A minibinder for a Paragonimus fatty-acid binding protein

A protein surface that mixes charged side chains with small nonpolar patches poses a double problem. A partner must cover the nonpolar parts closely while compensating every polar group that it takes away from water. The site in this case was such a surface, formed by helices, strands and loops of a cytosolic fatty-acid binding domain protein from Paragonimus. All structures and outcomes described here were computed by a model, and none was measured in an experiment.

The target had this sequence: MSKFVGKWSLVKSENYEKLLERLGTARTARRLSAATNQDITIAMPEPDRMSIISECSLGRLERTFTLGEEFEYEDTDGVRVLALIKLEEPHKLVETQHRANTDLLIIRELRKDRMIMTVDYGEVRCVREYERQ

The starting binder, of 70 residues, was: QSSSRSSKSKEERRNFRREALRELRKILEELREQRENGDGDDNGGFSREQADNLIELIEDIIEEEEKKLQ

Backbone model:
């Protein structure tokens, strides 16, 4: 069972508001999003299937997909997103999303009891740290 | 002891929550001030009703997050 499986609480966030700005989120909405807590639940219902549930006071997003296969989902702003998520190493989960002019890259890495999520989009790098509950 | 590691992690979560609460209170104050001083157009592009709903939502979030610090 993947070590990513479990429940994770946000404990540190850098440049999240700038990332949301680059994605086109309005000022008040991005300030609120950056000022709210976030929990992530990761599960693997089958050996090649993963679900990632993100929850905060502003909303919830659930994605269930097959590792290594492209899938579509509707983001919280109503935009359809094409994503690909691979477990490149037991401690490294890599997600690529097709966005308007360039790809968005998310790397989730396990370090001790932390999951470090690095999001690159254009010139913006956002880093969010989660601890296992 | 494992309690020592847990205490440092709990302090980080509490610090993050304090910073988040500070920002939420700032947003709330700005929305209230804009509502007091202006028309709907001055509420950051929100209608008066949208601004009132947002103020209430932020107040609820602050109340819940403050409980977690107690």

In the starting model, the binder's first helix ran from the target's D113, R114 and E131, past L10 and V11, to A35, L32 and R31. A binder loop reached the target's T28, and the second helix met its L32 and S57. Each candidate was made from the best design so far and compared with it.

The first candidate carried L24Y, in the binder's first helix, where leucine had rested against the target's A35. Predicted binding was greatly reduced. The tyrosine touched the target's L32 and A35 and hydrogen-bonded to the A35 backbone, but the binder's A20 left A35 and its R5 lost a salt bridge to the target's D113. The large ring may have disturbed a close fit between helices.

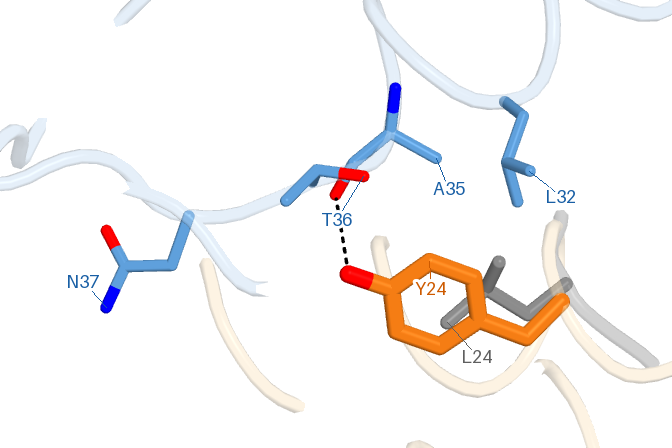
L24Y beside the target's L32, A35, T36 and N37, with the old side chain gray, the new one orange and target residues blue. Throughout, dashed lines are the polar contacts of just the one model drawn; only those that persist from model to model count as bonds in the text.

D42K reversed the charge of a binder loop residue that had no lasting contact with the target. Predicted binding was essentially unchanged, and the starting design was retained. The lysine also found no partner, and the loss of the binder's R5 salt bridge carried no evident cost.

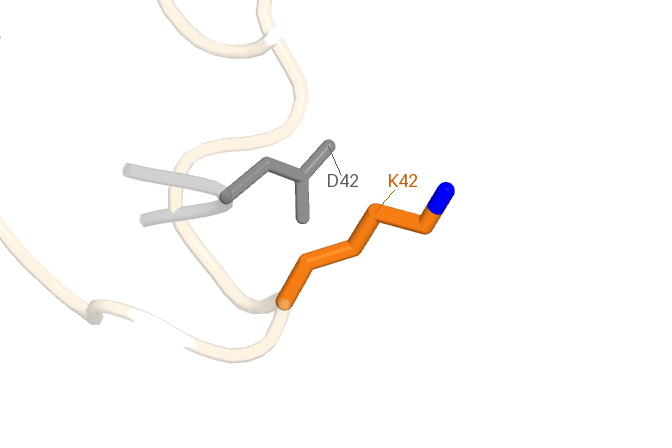
D42K, with no target residue near enough to be drawn.

I58Y and I61S together altered the second helix, whose isoleucines had lain against the target's L32 and S57, respectively. This candidate ranked far worse. The model could not place it with confidence, so no new contacts could be read. Added bulk at one position or lost nonpolar surface at the other could have been responsible.

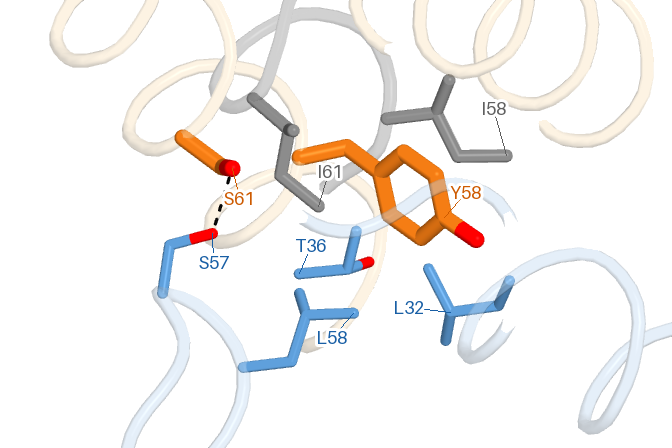
I58Y and I61S with the target's L32, T36, S57 and L58.

G44E added a side chain to the binder's loop, where glycine had made no persistent contact. Predicted affinity increased, and this became the best design so far. The glutamate lay against the target's A26, R27 and T28, forming hydrogen bonds with the backbone of R27 and T28 and with the T28 side chain. These residues mark the start of a target helix, where backbone NH groups lack their usual partners, so the carboxylate probably served as a cap.

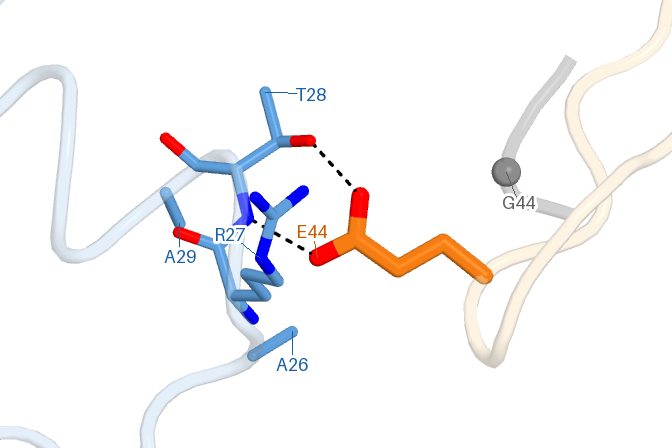
G44E, with the old binder laid onto the new pose, beside the target's A26, R27, T28 and A29.

The next candidate combined E44L, at that glutamate, with L54I, at a second-helix leucine that now only grazed the target's T28 and L32. The pair was predicted to weaken binding greatly. L44 hardly reached T28, and I54 held no regular contact. Leucine cannot hydrogen-bond through its side chain, which offered a likely explanation, although L54I may have contributed.

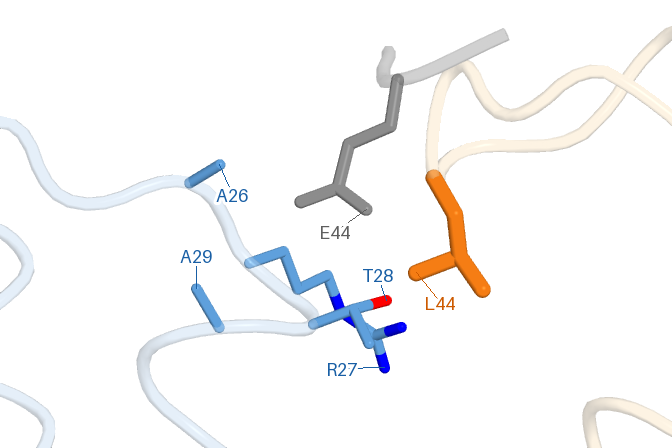
E44L beside the target's A26, R27, T28 and A29.

R13S and E44Q replaced both the loop glutamate and a first-helix arginine that had covered the target's V11 and paired with E131. Predicted binding was reduced. The serine only brushed those residues, and the glutamine no longer held the target. A neutral amide may cap a helix less well than a carboxylate, but the arginine's contacts were lost at the same time.

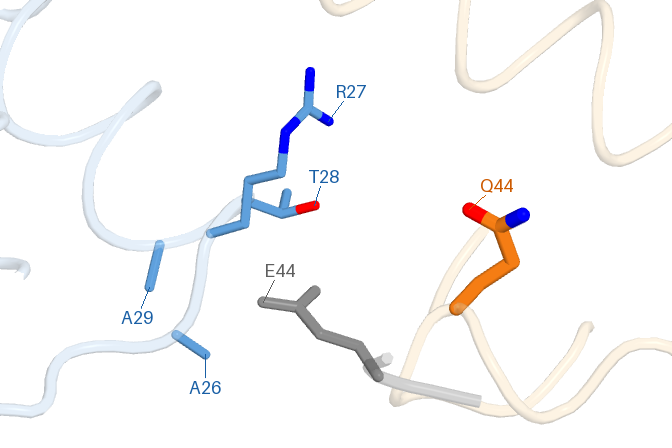
E44Q near the target's A26, R27, T28 and A29.

A20V enlarged a first-helix alanine that sat on the target's A35, while E44T shortened the loop glutamate. The combination ranked worse. Valine spread across the target's A35, T36 and N37, but threonine made no stable contact, and the binder's E23 lost its salt bridge to the target's R31. The missing cap was again a plausible cause, though neither change was tested alone.

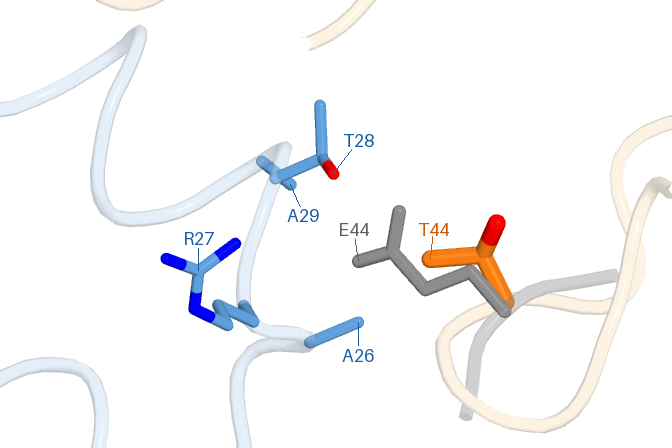
E44T near the target's A26, R27, T28 and A29.

R5Y and K26W put aromatic rings into the first helix, replacing an arginine paired with the target's D113 and a lysine that skimmed R31. Predicted affinity decreased. The tyrosine only brushed the target's D113 and R114, and the tryptophan scarcely met R31. Neither ring found a surface to cover, but the contacts did not clearly explain the decline.

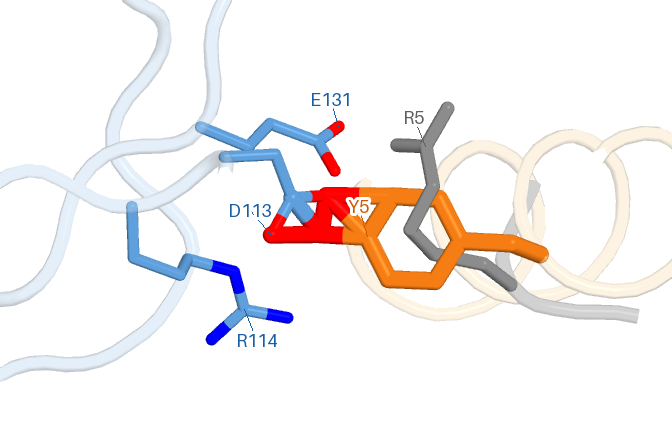
R5Y with the target's D113, R114 and E131.

E19R reversed a first-helix charge that had no regular partner on the target. It left predicted binding about the same and was not kept. The arginine likewise stayed clear of the target, presumably in water.

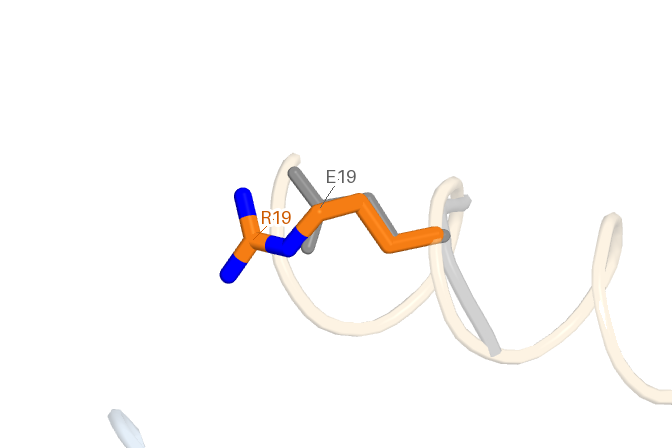
E19R, with no target residue within drawing range.

E12Q and L24I changed a binder glutamate paired with the target's R114 and the leucine resting on A35. Predicted binding was sharply reduced. Glutamine hydrogen-bonded to R114 in place of the salt bridge, and isoleucine touched the target's A35 and T36. The binder's A20 again left A35, as it had with L24Y, suggesting that the shape at position 24 affected how the helix sat. The lost charge could also have mattered.

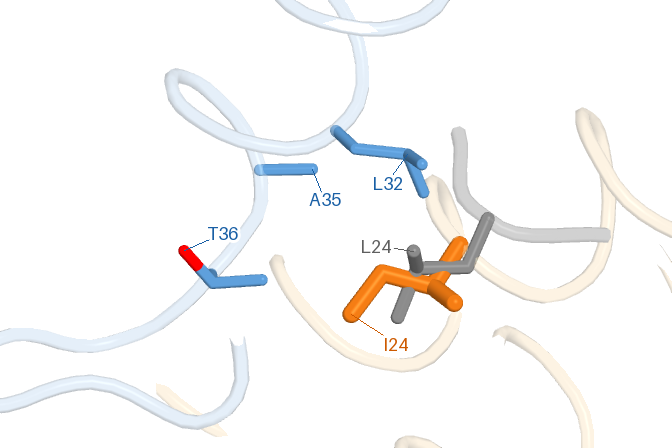
L24I beside the target's L32, A35 and T36.

I27Q made a first-helix residue polar where isoleucine had pressed against the target's R31 and L32. This single change was expected to hurt binding severely, and the model found no reliable arrangement of the complex. Leucine and the hydrocarbon stem of arginine offer a nonpolar surface, against which an amide would probably lose water without gaining hydrogen bonds.

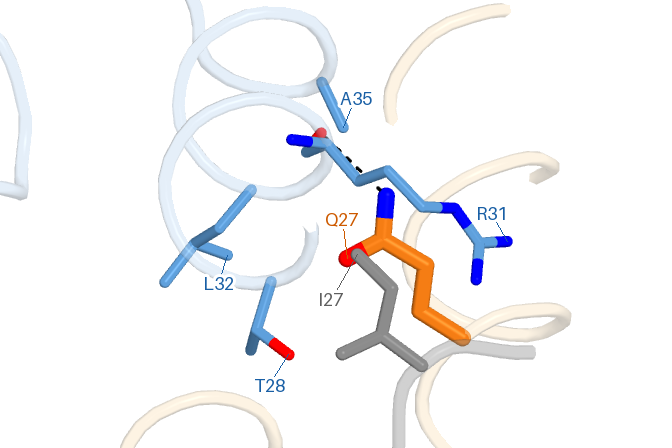
I27Q with the target's T28, R31, L32 and A35.

L57Y enlarged a second-helix leucine that had only just reached the target's L58. The candidate ranked far worse. Tyrosine made fuller contact with that residue, but the binder's E23 lost the target's R31 and A35, and its E12 came near the like charge of the target's E131. The local gain may have shifted the binder out of register elsewhere.

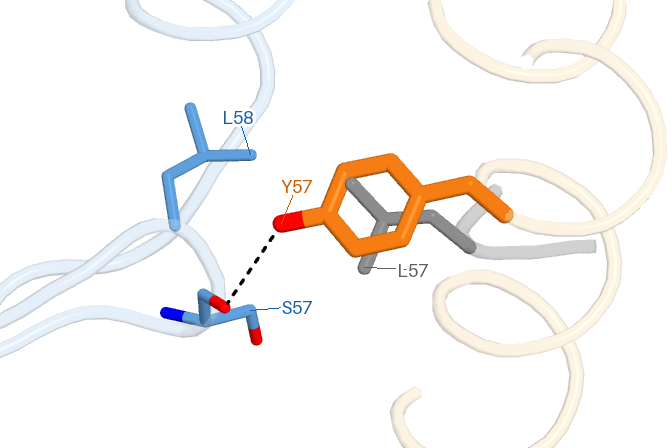
L57Y beside the target's S57 and L58.

R5S shortened the binder arginine that formed a salt bridge with the target's D113. Predicted affinity hardly moved, and the change was not adopted. Serine hydrogen-bonded to D113 instead. The salt bridge therefore seemed dispensable, as exposed ion pairs often are.

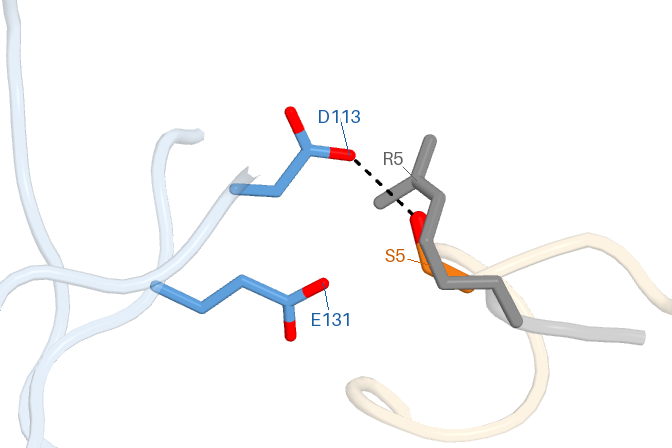
R5S with the target's D113 and E131.

E23D and I61V each removed a carbon, from a binder glutamate touching the target's R31 and A35 and from the isoleucine on its S57. Together they were predicted to weaken binding greatly. Valine still met S57, but aspartate lost the R31 salt bridge and only grazed A35. The binder's E30 and E44 also lost contacts with the target's R27. Insufficient reach at position 23 was a likely cause, though it was not isolated.

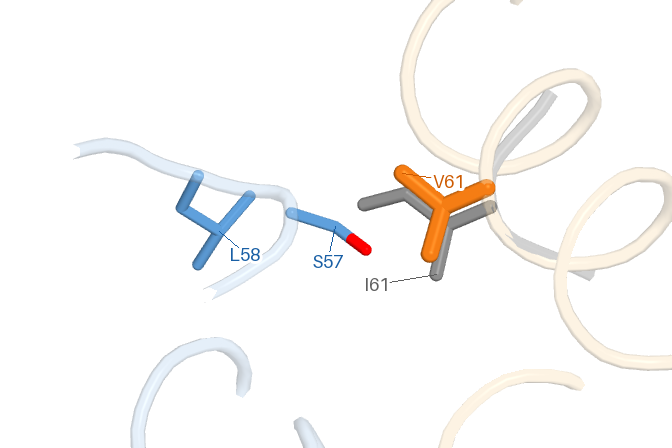
I61V beside the target's S57 and L58.

F16L and A20N changed first-helix residues one turn apart: phenylalanine had lain on the target's L10 and N37, and alanine on A35. Predicted binding was improved, and this became the best design so far. Leucine settled on the target's L10 and V11, while asparagine kept A35 and hydrogen-bonded to N37, although the binder's E23 drew near the like charge of the target's E17. The smaller leucine may have left room for the amides to pair, but the credit could not be divided.

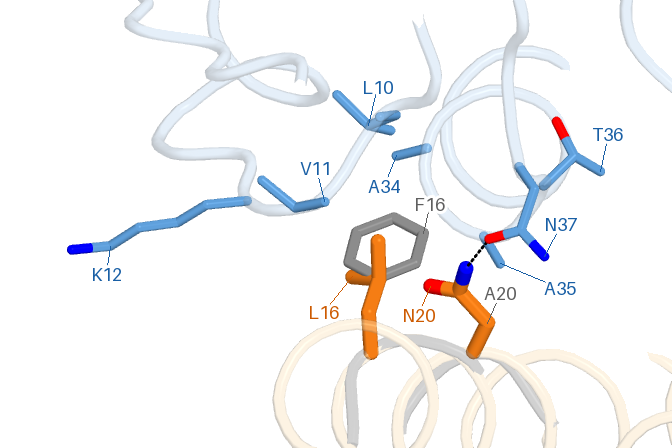
F16L and A20N with the target's L10, V11, K12, A34, A35, T36 and N37.

R17L and N20T replaced a binder arginine that brushed the target's N37 and the asparagine bonded to it. Predicted affinity decreased steeply. Leucine remained at the fringe of N37, while threonine touched the target's A35 and hydrogen-bonded to its backbone. The bond to N37 was gone, which may have mattered, as may the loss of the arginine.

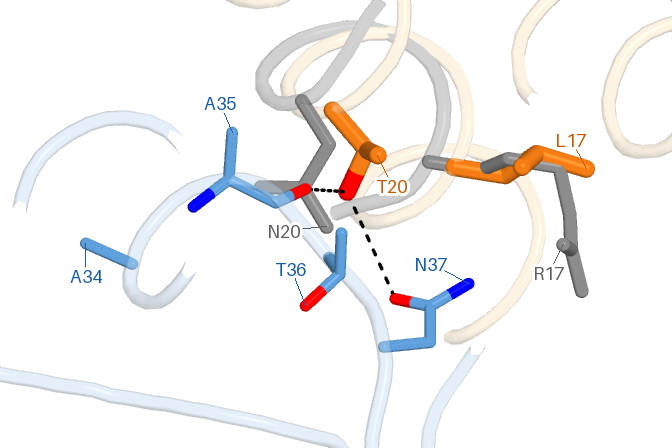
N20T and R17L beside the target's A34, A35, T36 and N37.

E19R was tried again on the updated design, where the glutamate still had no steady partner. Predicted binding was effectively unchanged, so the glutamate stayed. The arginine only skimmed the target's S13, probably too lightly to count.

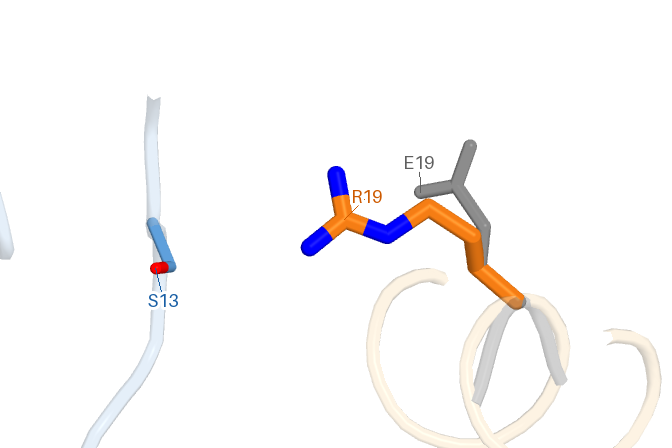
E19R near the target's S13.

I27V and I61M exchanged binder isoleucines that rested on the target's R31 and S57. The candidate ranked about the same and was set aside. Valine touched the target's R31 and L32, methionine lay on its L58, and the binder's L54 gained contact with L32. Both replacements were nonpolar, which probably preserved the packing.

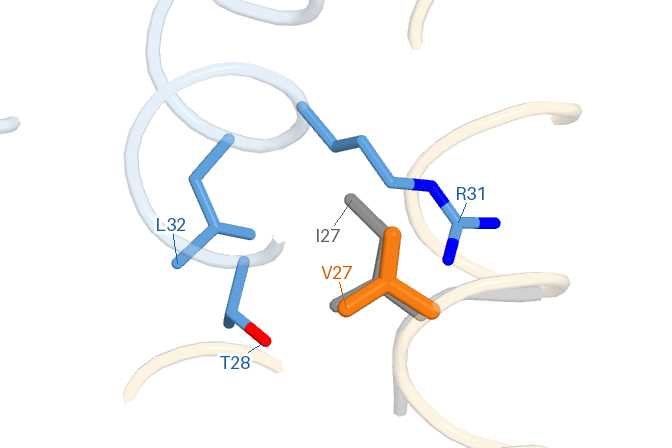
I27V with the target's T28, R31 and L32.

K26E reversed the charge of the binder lysine at the edge of the target's R31. Predicted binding was about unchanged, and the change was not kept. Despite its complementary charge, the glutamate only grazed R31, and the binder's R5 salt bridge disappeared once more without apparent cost.

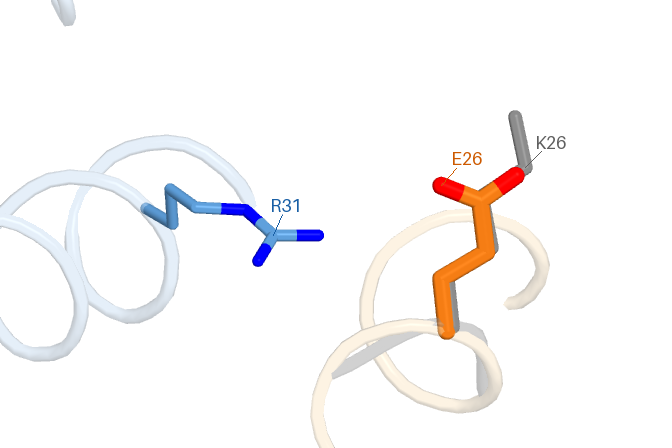
K26E near the target's R31.

The best design overall carried G44E, F16L and A20N. It ranked far better than the start, with a confidently modelled interface, and its sequence was: QSSSRSSKSKEERRNLRRENLRELRKILEELREQRENGDGDDNEGFSREQADNLIELIEDIIEEEEKKLQ

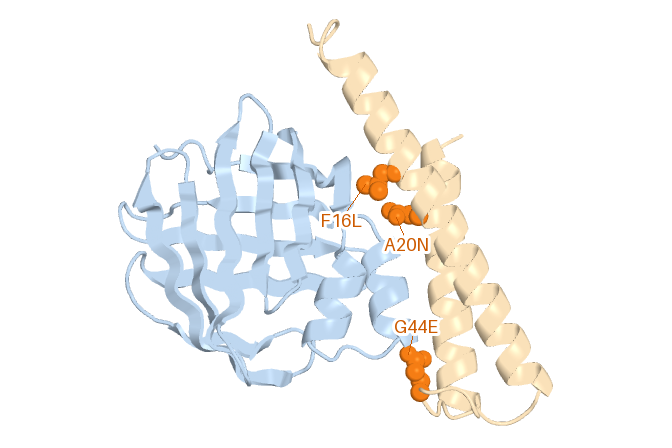
The final complex, with the target pale blue, the binder pale orange and side chains that differ from the start as orange spheres.

The predictions favored a nonpolar center of modest bulk against the target's R31, L32 and A35. In the binder, this meant leucine at 24 and an aliphatic residue at 27, supported by isoleucine at 58 and a nonpolar residue at 61. They also favored glutamate at 44 to cap the target helix at T28, and leucine at 16 together with asparagine at 20, facing the target's L10, V11 and N37. Around these, the best model kept the binder's E23 and E30 paired with the target's R31, E12 with R114, and R13 on V11.

The predictions disfavored tyrosine at binder positions 24 and 57 and glutamine at 27. Every candidate that replaced E44 or shortened E23 also ranked worse, though always with a second change present. Charge at binder positions 5, 19, 26 and 42 made little predicted difference, and additional contacts were not favored when established ones were displaced.